# Designing a minibinder against a B30.2/SPRY domain protein

The target was a B30.2/SPRY domain-containing protein from Adineta steineri, and the sequence used may represent only one of its domains. The binder was a helical minibinder of 66 residues. All structures and binding effects described here were computed rather than measured, so they may be mistaken.

Target sequence: MPDDIFEMFAGDLEIKDNGQVVEHGPTIGHAVVRGSGEYSSGEHRFQFKIESYNMNKWIFFGIISHKVTMRSNTWAIPSCYGWGGQDSTTLNLAMHAGLNGYSCDFELNDIIELILDCDHRLIRLTNLRTKRTHMMDINLLKCPFPWHFLLNIFYPNDQVRILYTDSQEI

Starting binder sequence: VTKEEIKEYLKLVEDNNVDKEAIRNFGLIVISGALENEDFSEEEAAEFILKSLKELAEHQVRKQKQ

The site combined target loops with short stretches of strand. It offered hydrophobic side chains, including Trp58, Trp75, Met95 and Phe154, alongside polar and charged ones such as His30, Asn56, Arg71, Gln86 and Asp87. The starting binder met it with helix 2, helix 3 and the loop between them. Each mutant was made from, and compared with, the best design so far, called the working design. Mutations always refer to binder residues.

## 1. p.Arg62Asn

Binder Arg62, in helix 3, hydrogen-bonded to the backbone of target Ala97. Replacing it was predicted to be neutral, and the starting design was retained. The shorter asparagine made no steady contact, suggesting that this bond contributed little.

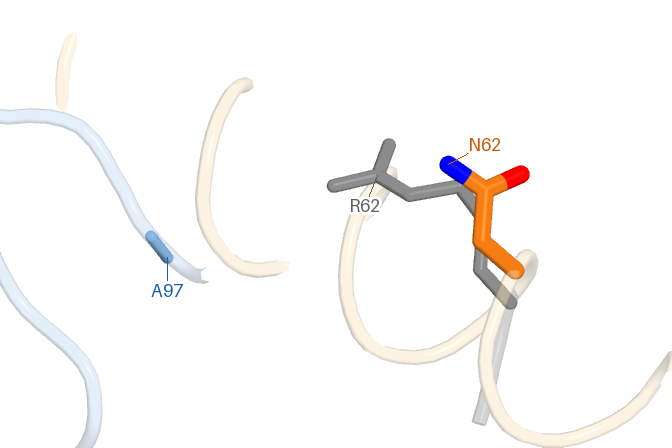
The p.Arg62Asn mutation near target Ala97, with the old side chain gray, the new one orange and target residues blue. In every panel, a dashed line is a polar contact in that particular model; some don't hold up in repeat predictions, and the text doesn't count them.

## 2. p.Glu21Gly/p.Glu55Lys

Binder Glu21, in helix 2, had no steady target contact, while Glu55, in helix 3, lay against target His96 and hydrogen-bonded to the Ala97 backbone. The mutant ranked about the same and was not kept. Gly21 made no lasting contact either, and Lys55 lost the bond but still touched target His96. A long side chain may have mattered more there than its charge.

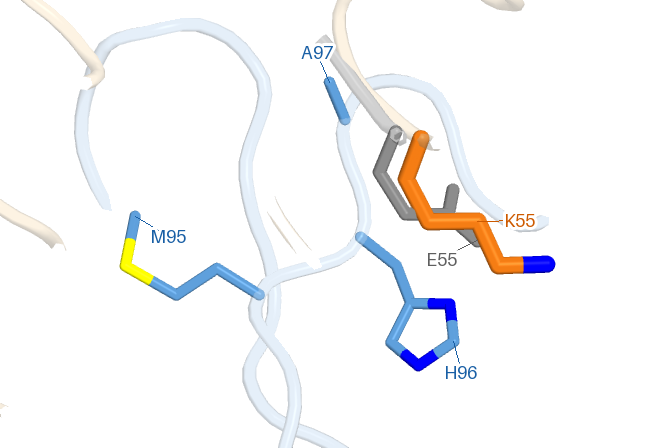
The p.Glu55Lys mutation with target Met95, His96 and Ala97.

## 3. p.Ile29Phe/p.Phe40Leu

Binder Ile29, in helix 2, nestled against target His30, Trp58, Trp75 and Phe154, with a backbone hydrogen bond to His30. Phe40, in the binder loop, touched target Leu93. Predicted affinity was far lower, and the pair was dropped. The mutant could not be placed reliably on the target, leaving its contacts unknown. Phenylalanine may have crowded the aromatic cluster, although either mutation could have been responsible.

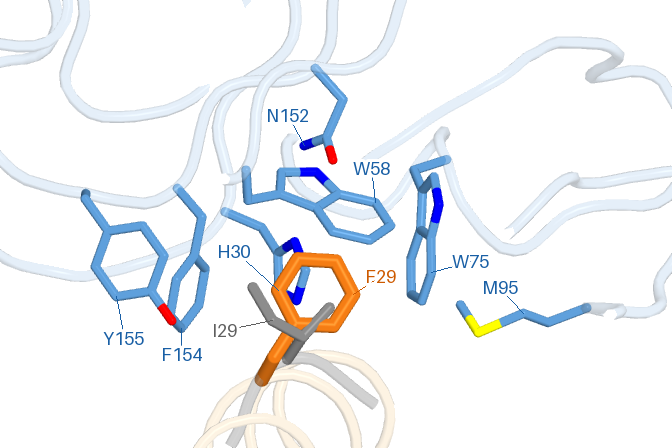
The p.Ile29Phe mutation with target His30, Trp58, Trp75 and Phe154.

## 4. p.Phe26Met/p.Leu28Lys

In binder helix 2, Phe26 contacted target Trp58, Gln86, Ser88 and Met95, and Leu28 contacted target Phe154. The mutant was a far better predicted binder and became the working design.

Met26 touched only target Gln86, while Lys28 stayed against target Phe154. Binder Gly33, Asn37 and Phe48 gained contacts with target Asn73, Ala76 and Trp75, respectively. Exchanging a rigid ring for flexible methionine perhaps let the binder settle more comfortably, but neither mutation was tested alone.

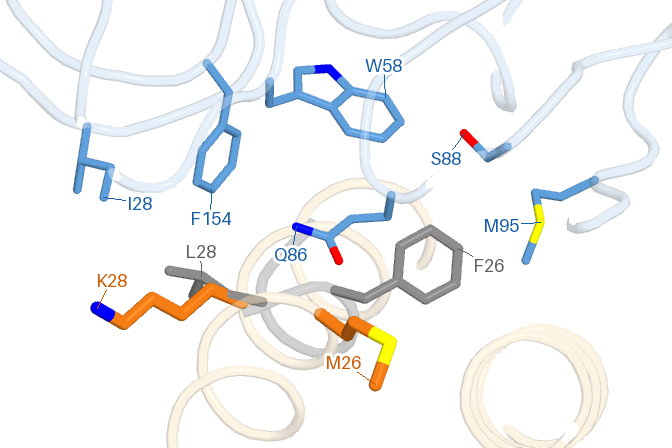
The p.Phe26Met/p.Leu28Lys mutations with target Trp58, Gln86, Ser88, Met95 and Phe154.

## 5. p.Asn25Trp/p.Glu55Ser

Binder Asn25, in helix 2, rested on target Asn56 and hydrogen-bonded to it, while Glu55 contacted target His96 and Ala97. Together the mutations were expected to reduce affinity greatly, and both were discarded. Trp25 reached target Asn56 and Tyr155 but lacked the hydrogen bond. Ser55 still bonded to the target Ala97 backbone but no longer touched His96. Too much bulk at the first position or too little at the second could have been the cause.

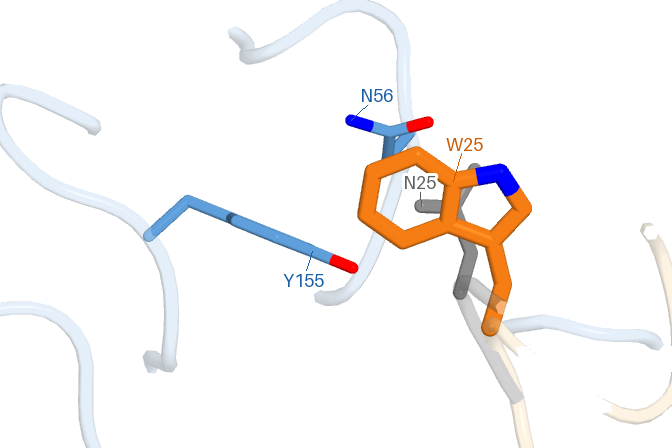
The p.Asn25Trp mutation with target Asn56 and Tyr155.

## 6. p.Gln60Tyr

Binder Gln60, in helix 3, had no stable contact with the target. The mutant ranked worse and was set aside. Tyr60 also stayed clear of the target, while binder Met26, Ser32 and Asn37 lost packing and Ile29 and Glu38 gained contacts. Any effect was presumably indirect.

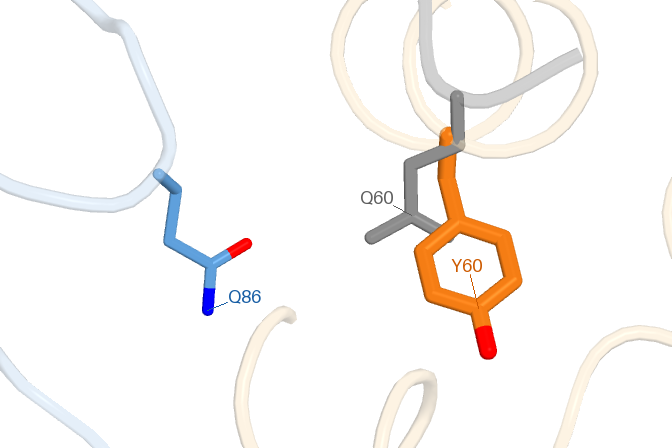
The p.Gln60Tyr mutation with target Gln86.

## 7. p.Ile29Met/p.Leu56Met

Binder Ile29 now sat against target Trp58, Trp75 and Phe154, and Leu56, in helix 3, against target Met95 and Ala97. This was a much poorer predicted binder, so the working design stood. Met29 kept the backbone bond to target His30 but lost Trp75, and Met56 exchanged its partners for target Gln86. Unbranched methionines may have filled these spaces less snugly.

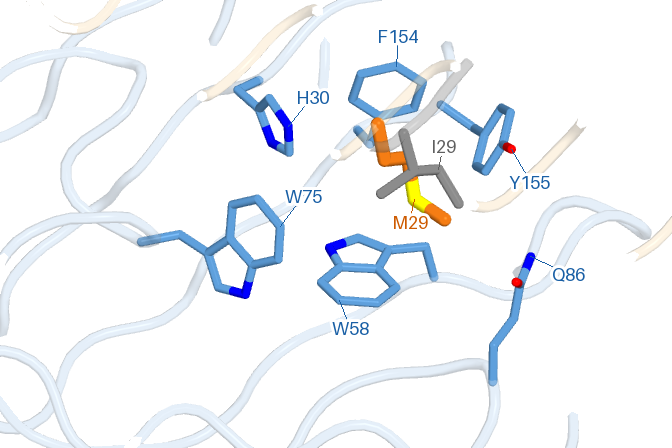
The p.Ile29Met mutation with target His30, Trp58, Trp75 and Phe154.

## 8. p.His59Phe

Binder His59, in helix 3, hydrogen-bonded to target Asp87 and packed against Asp87, Ala97 and Gly98. Predicted affinity was lower with phenylalanine, which was not kept. The new ring preserved the packing but could not form the bond, and binder Lys63 also lost its salt bridge to target Asp87. That carboxylate probably needed polar partners.

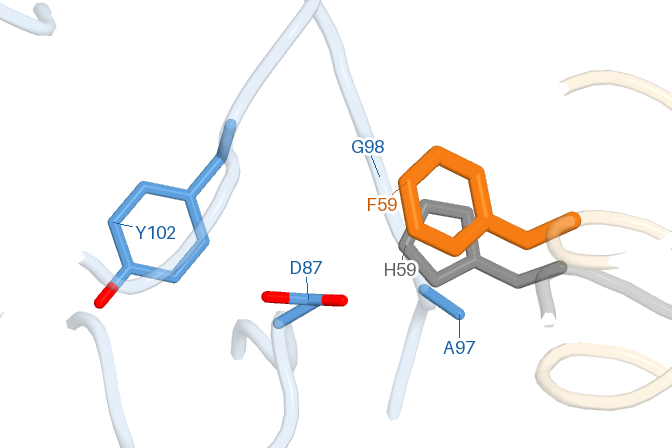
The p.His59Phe mutation with target Asp87, Ala97 and Gly98.

## 9. p.Ala22Leu

Binder Ala22, in helix 2, made no persistent target contact. The mutation was predicted to be beneficial and entered the working design. Leu22 only grazed target Gln86, so the contacts did not explain the gain. Leucine may have supported the helix or its packing within the binder.

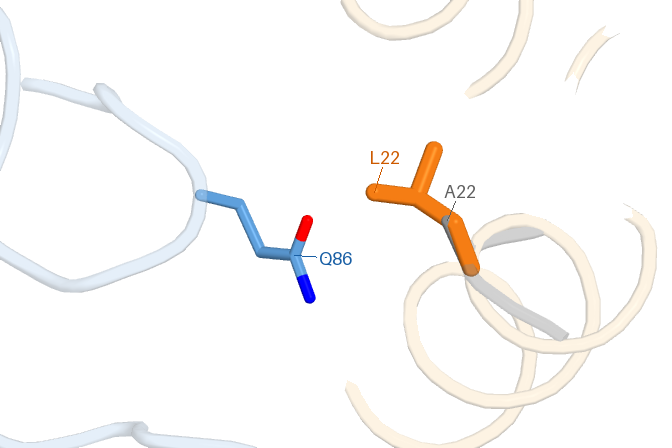
The p.Ala22Leu mutation with target Gln86.

## 10. p.Glu36Arg/p.Leu56Ala

Binder Glu36, in helix 2, hydrogen-bonded to target Ser72, and Leu56 now leaned on target Gln86 and Met95. The mutant ranked far worse and was abandoned. Arg36 merely brushed target Asn73, and Ala56 scarcely reached target Ala97. Losing both the bond and the packing was a plausible cause, and the new positive charge near target Arg71 may have contributed.

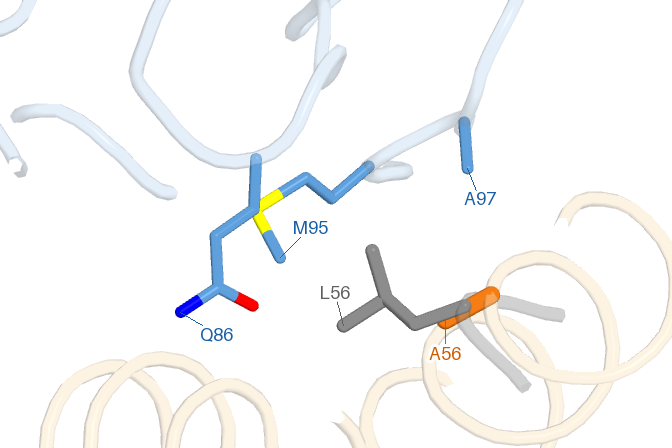
The p.Leu56Ala mutation with target Gln86, Met95 and Ala97.

## 11. p.Leu22His/p.Ile29Trp

Binder Leu22 lightly touched target Gln86, and Ile29 occupied the cluster of target Trp58, Trp75 and Phe154. The combination was predicted to be strongly deleterious and was dropped. His22 remained marginal, whereas Trp29 kept the old contacts and added target Gln86, Ser88 and Met95. Binder Asn25 lost packing and Glu36 lost its hydrogen bond. The large ring may have displaced the helix, though losing Leu22 could also have been costly.

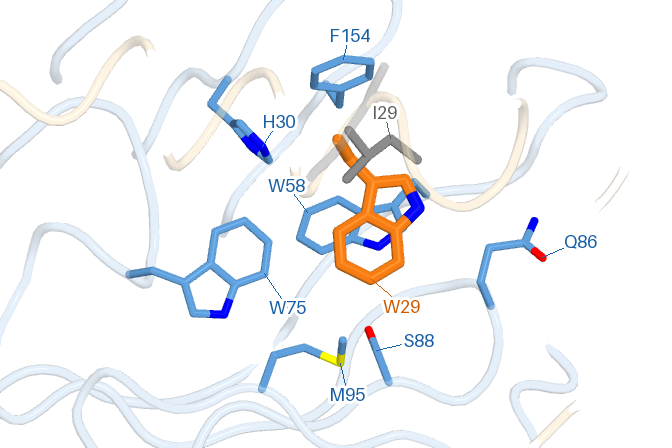
The p.Ile29Trp mutation with target Trp58, Trp75, Gln86, Ser88, Met95 and Phe154.

## 12. p.Phe48Gly/p.Ser52Gln

In binder helix 3, Phe48 packed against target Trp75, and Ser52 just reached target Met95. The pair was expected to reduce affinity and was not adopted. Gly48 lost contact, while Gln52 touched target Trp75 and Met95. Glutamine perhaps could not make up for the missing ring, and glycine also tends to destabilize helices.

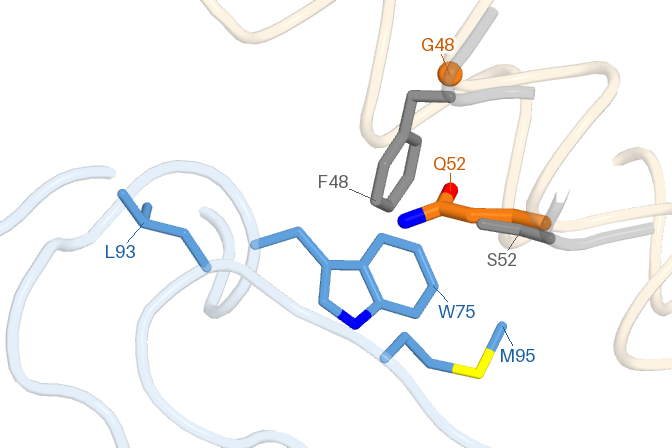
The p.Phe48Gly/p.Ser52Gln mutations with target Trp75, Leu93 and Met95.

## 13. p.Leu22Asn

Binder Leu22 had only a glancing contact with target Gln86. With asparagine in its place, predicted affinity was much lower, and leucine was retained. Asn22 touched target Gln86 just as faintly, but binder Met26 lost its packing there. Asparagine is polar and a poor helix former, so it may have unsettled this end of helix 2.

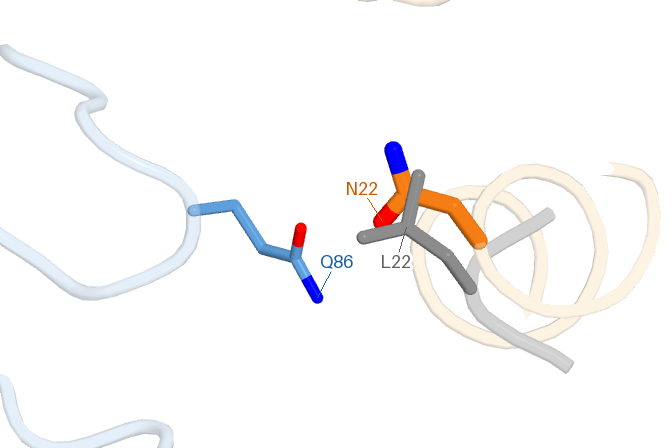
The p.Leu22Asn mutation with target Gln86.

## 14. p.Ile29Pro/p.His59Tyr

Binder Ile29 contacted the target's aromatic cluster, and His59 hydrogen-bonded to target Asp87. The mutant ranked far worse and was discarded. Tyr59 preserved that bond and the surrounding packing. Pro29 lost target Trp75, and binder Asn25 and Glu36 lost their hydrogen bonds. Helix distortion by proline was the likelier cause, although it was not tested separately.

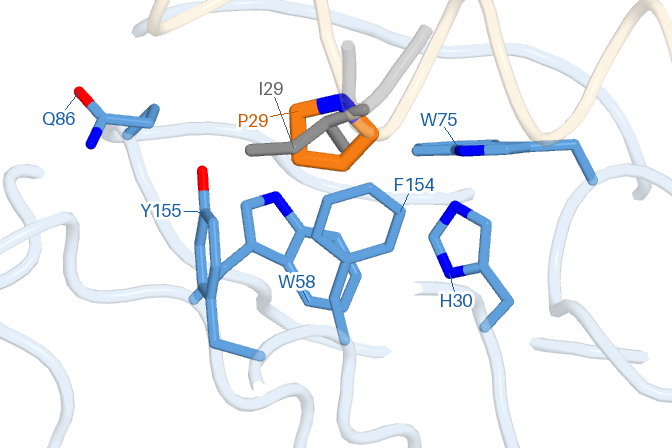
The p.Ile29Pro mutation with target His30, Trp58, Trp75 and Phe154.

## 15. p.Lys28Val/p.Ser32Leu

Binder Lys28 and Ser32, a turn apart in helix 2, both touched target Phe154. The result was a far poorer predicted binder, and neither mutation was kept. Val28 and Leu32 still touched that ring, but binder Asn25, Glu36 and Asn37 lost contacts as the loop gained others. The branched side chains may have shifted the helix, outweighing any benefit from added hydrophobicity.

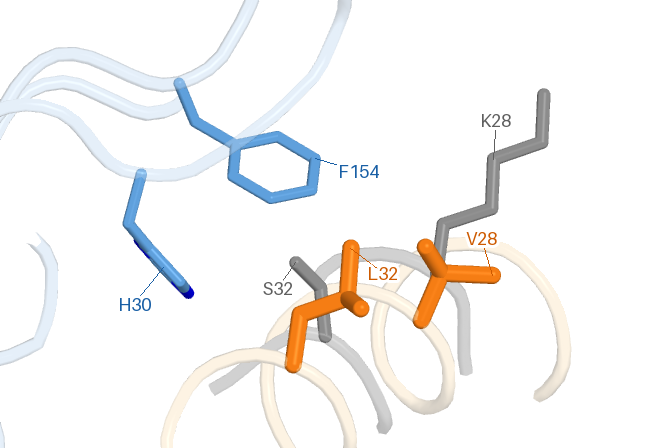
The p.Lys28Val/p.Ser32Leu mutations with target His30 and Phe154.

## 16. p.Asn25Leu/p.Leu56Tyr

Binder Asn25 hydrogen-bonded to target Asn56, and binder Leu56 packed against target Gln86 and Met95. These mutations were expected to enhance affinity, and the mutant became the working design.

Leu25 stayed against target Asn56 without the bond. Tyr56 hydrogen-bonded to target Gln86 and packed against Gln86 and Ala97. The backbones of binder Leu22 and Met26 also gained bonds to target Gln86, while Gly33 and Glu36 lost bonds to target Asn73 and Ser72. The network around the glutamine plausibly drove the gain, but neither mutation could be credited alone.

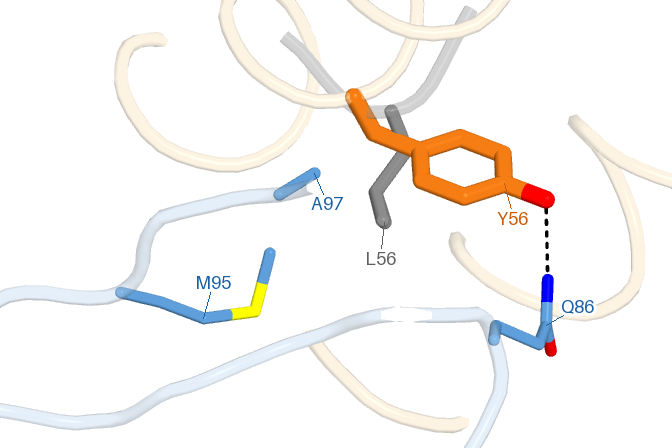
The p.Leu56Tyr mutation with target Gln86, Met95 and Ala97.

## 17. p.Leu10Phe/p.Gly33Phe

Binder Leu10, in helix 1, had no steady target contact, and Gly33, in helix 2, now made a backbone hydrogen bond to target Thr74. The pair was predicted to be deleterious and was set aside. Phe10 stayed off the interface. Phe33 lost the bond and instead touched target Asn73, Trp75, Ala76 and Ile77. Its bulk may have prevented close backbone approach, though Phe10 could have disturbed the binder's own packing.

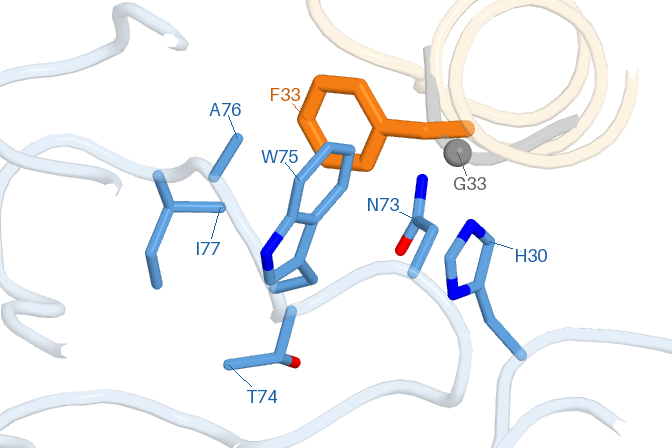
The p.Gly33Phe mutation with target Asn73, Thr74, Trp75, Ala76 and Ile77.

## 18. p.Glu36Ser/p.Glu55Phe

Binder Glu36 now lay along target Asn73 and Thr74, and Glu55 along target His96. Predicted affinity was far lower, and the working design was unchanged. Ser36 only skimmed target Ser72 and Asn73, while Phe55 contacted target Ala94 and His96. The binder backbone bonds to target Gln86 disappeared, as did the bond from binder Ser32 to target His30, suggesting a wider shift in the fit.

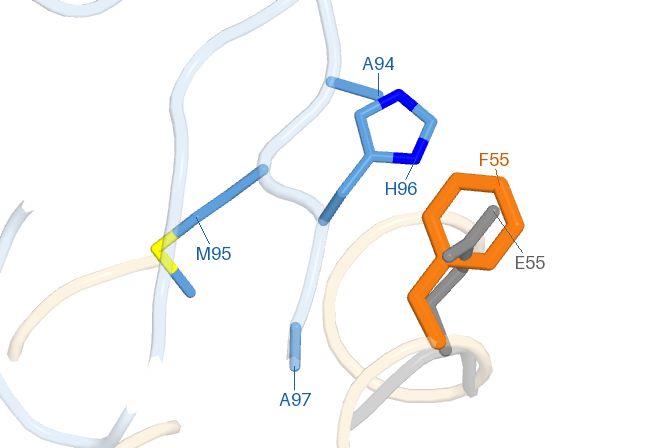
The p.Glu55Phe mutation with target Ala94, Met95, His96 and Ala97.

## The final design and what the predictions favored

The best design was mutant 16, carrying p.Ala22Leu/p.Asn25Leu/p.Phe26Met/p.Leu28Lys/p.Leu56Tyr. It ranked far better than the start, and its interface was predicted with confidence.

Final binder sequence: VTKEEIKEYLKLVEDNNVDKELIRLMGKIVISGALENEDFSEEEAAEFILKSLKEYAEHQVRKQKQ

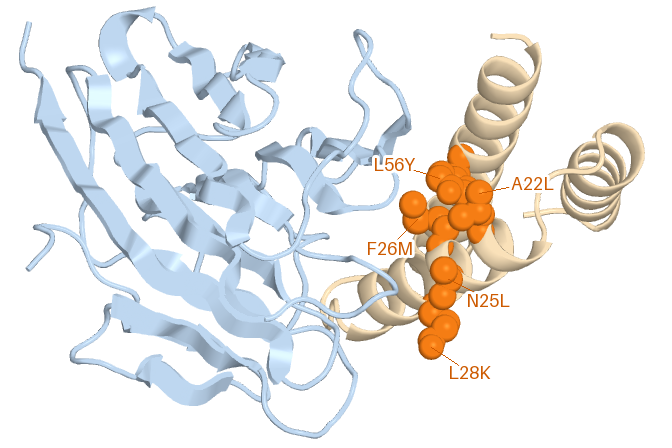
The final complex, with the target pale blue, the binder pale orange and side chains that differ from the start as orange spheres.

The predictions favored a compact, branched side chain at binder position 29, set among target His30, Trp58, Trp75 and Phe154. Every mutant that replaced Ile29 ranked far worse, though each carried a second mutation. Around target Gln86, they favored leucine at binder position 22, flexible Met26 (introduced with Lys28) and hydrogen-bonding Tyr56 (introduced with Leu25). Target Asp87 was best served by polar partners, binder His59 and Lys63.

Along the target loop from Arg71 to Ala76, the favored binder had tiny Gly33, long Glu36 and an Asp39 salt bridge to Arg71, with binder Phe40 and Phe48 covering target Leu93. Binder position 62 tolerated asparagine, and position 55 tolerated lysine.

The predictions argued against polar residues at binder position 22 and a nonpolar ring at 59. Less certainly, because the mutations came in pairs, they disfavored proline in helix 2, large rings at 25, 29 or 33, branched hydrophobic replacements at 28 and 32, and trimming the side chains at 36, 48 or 56. Touching more of the target did not by itself raise predicted affinity.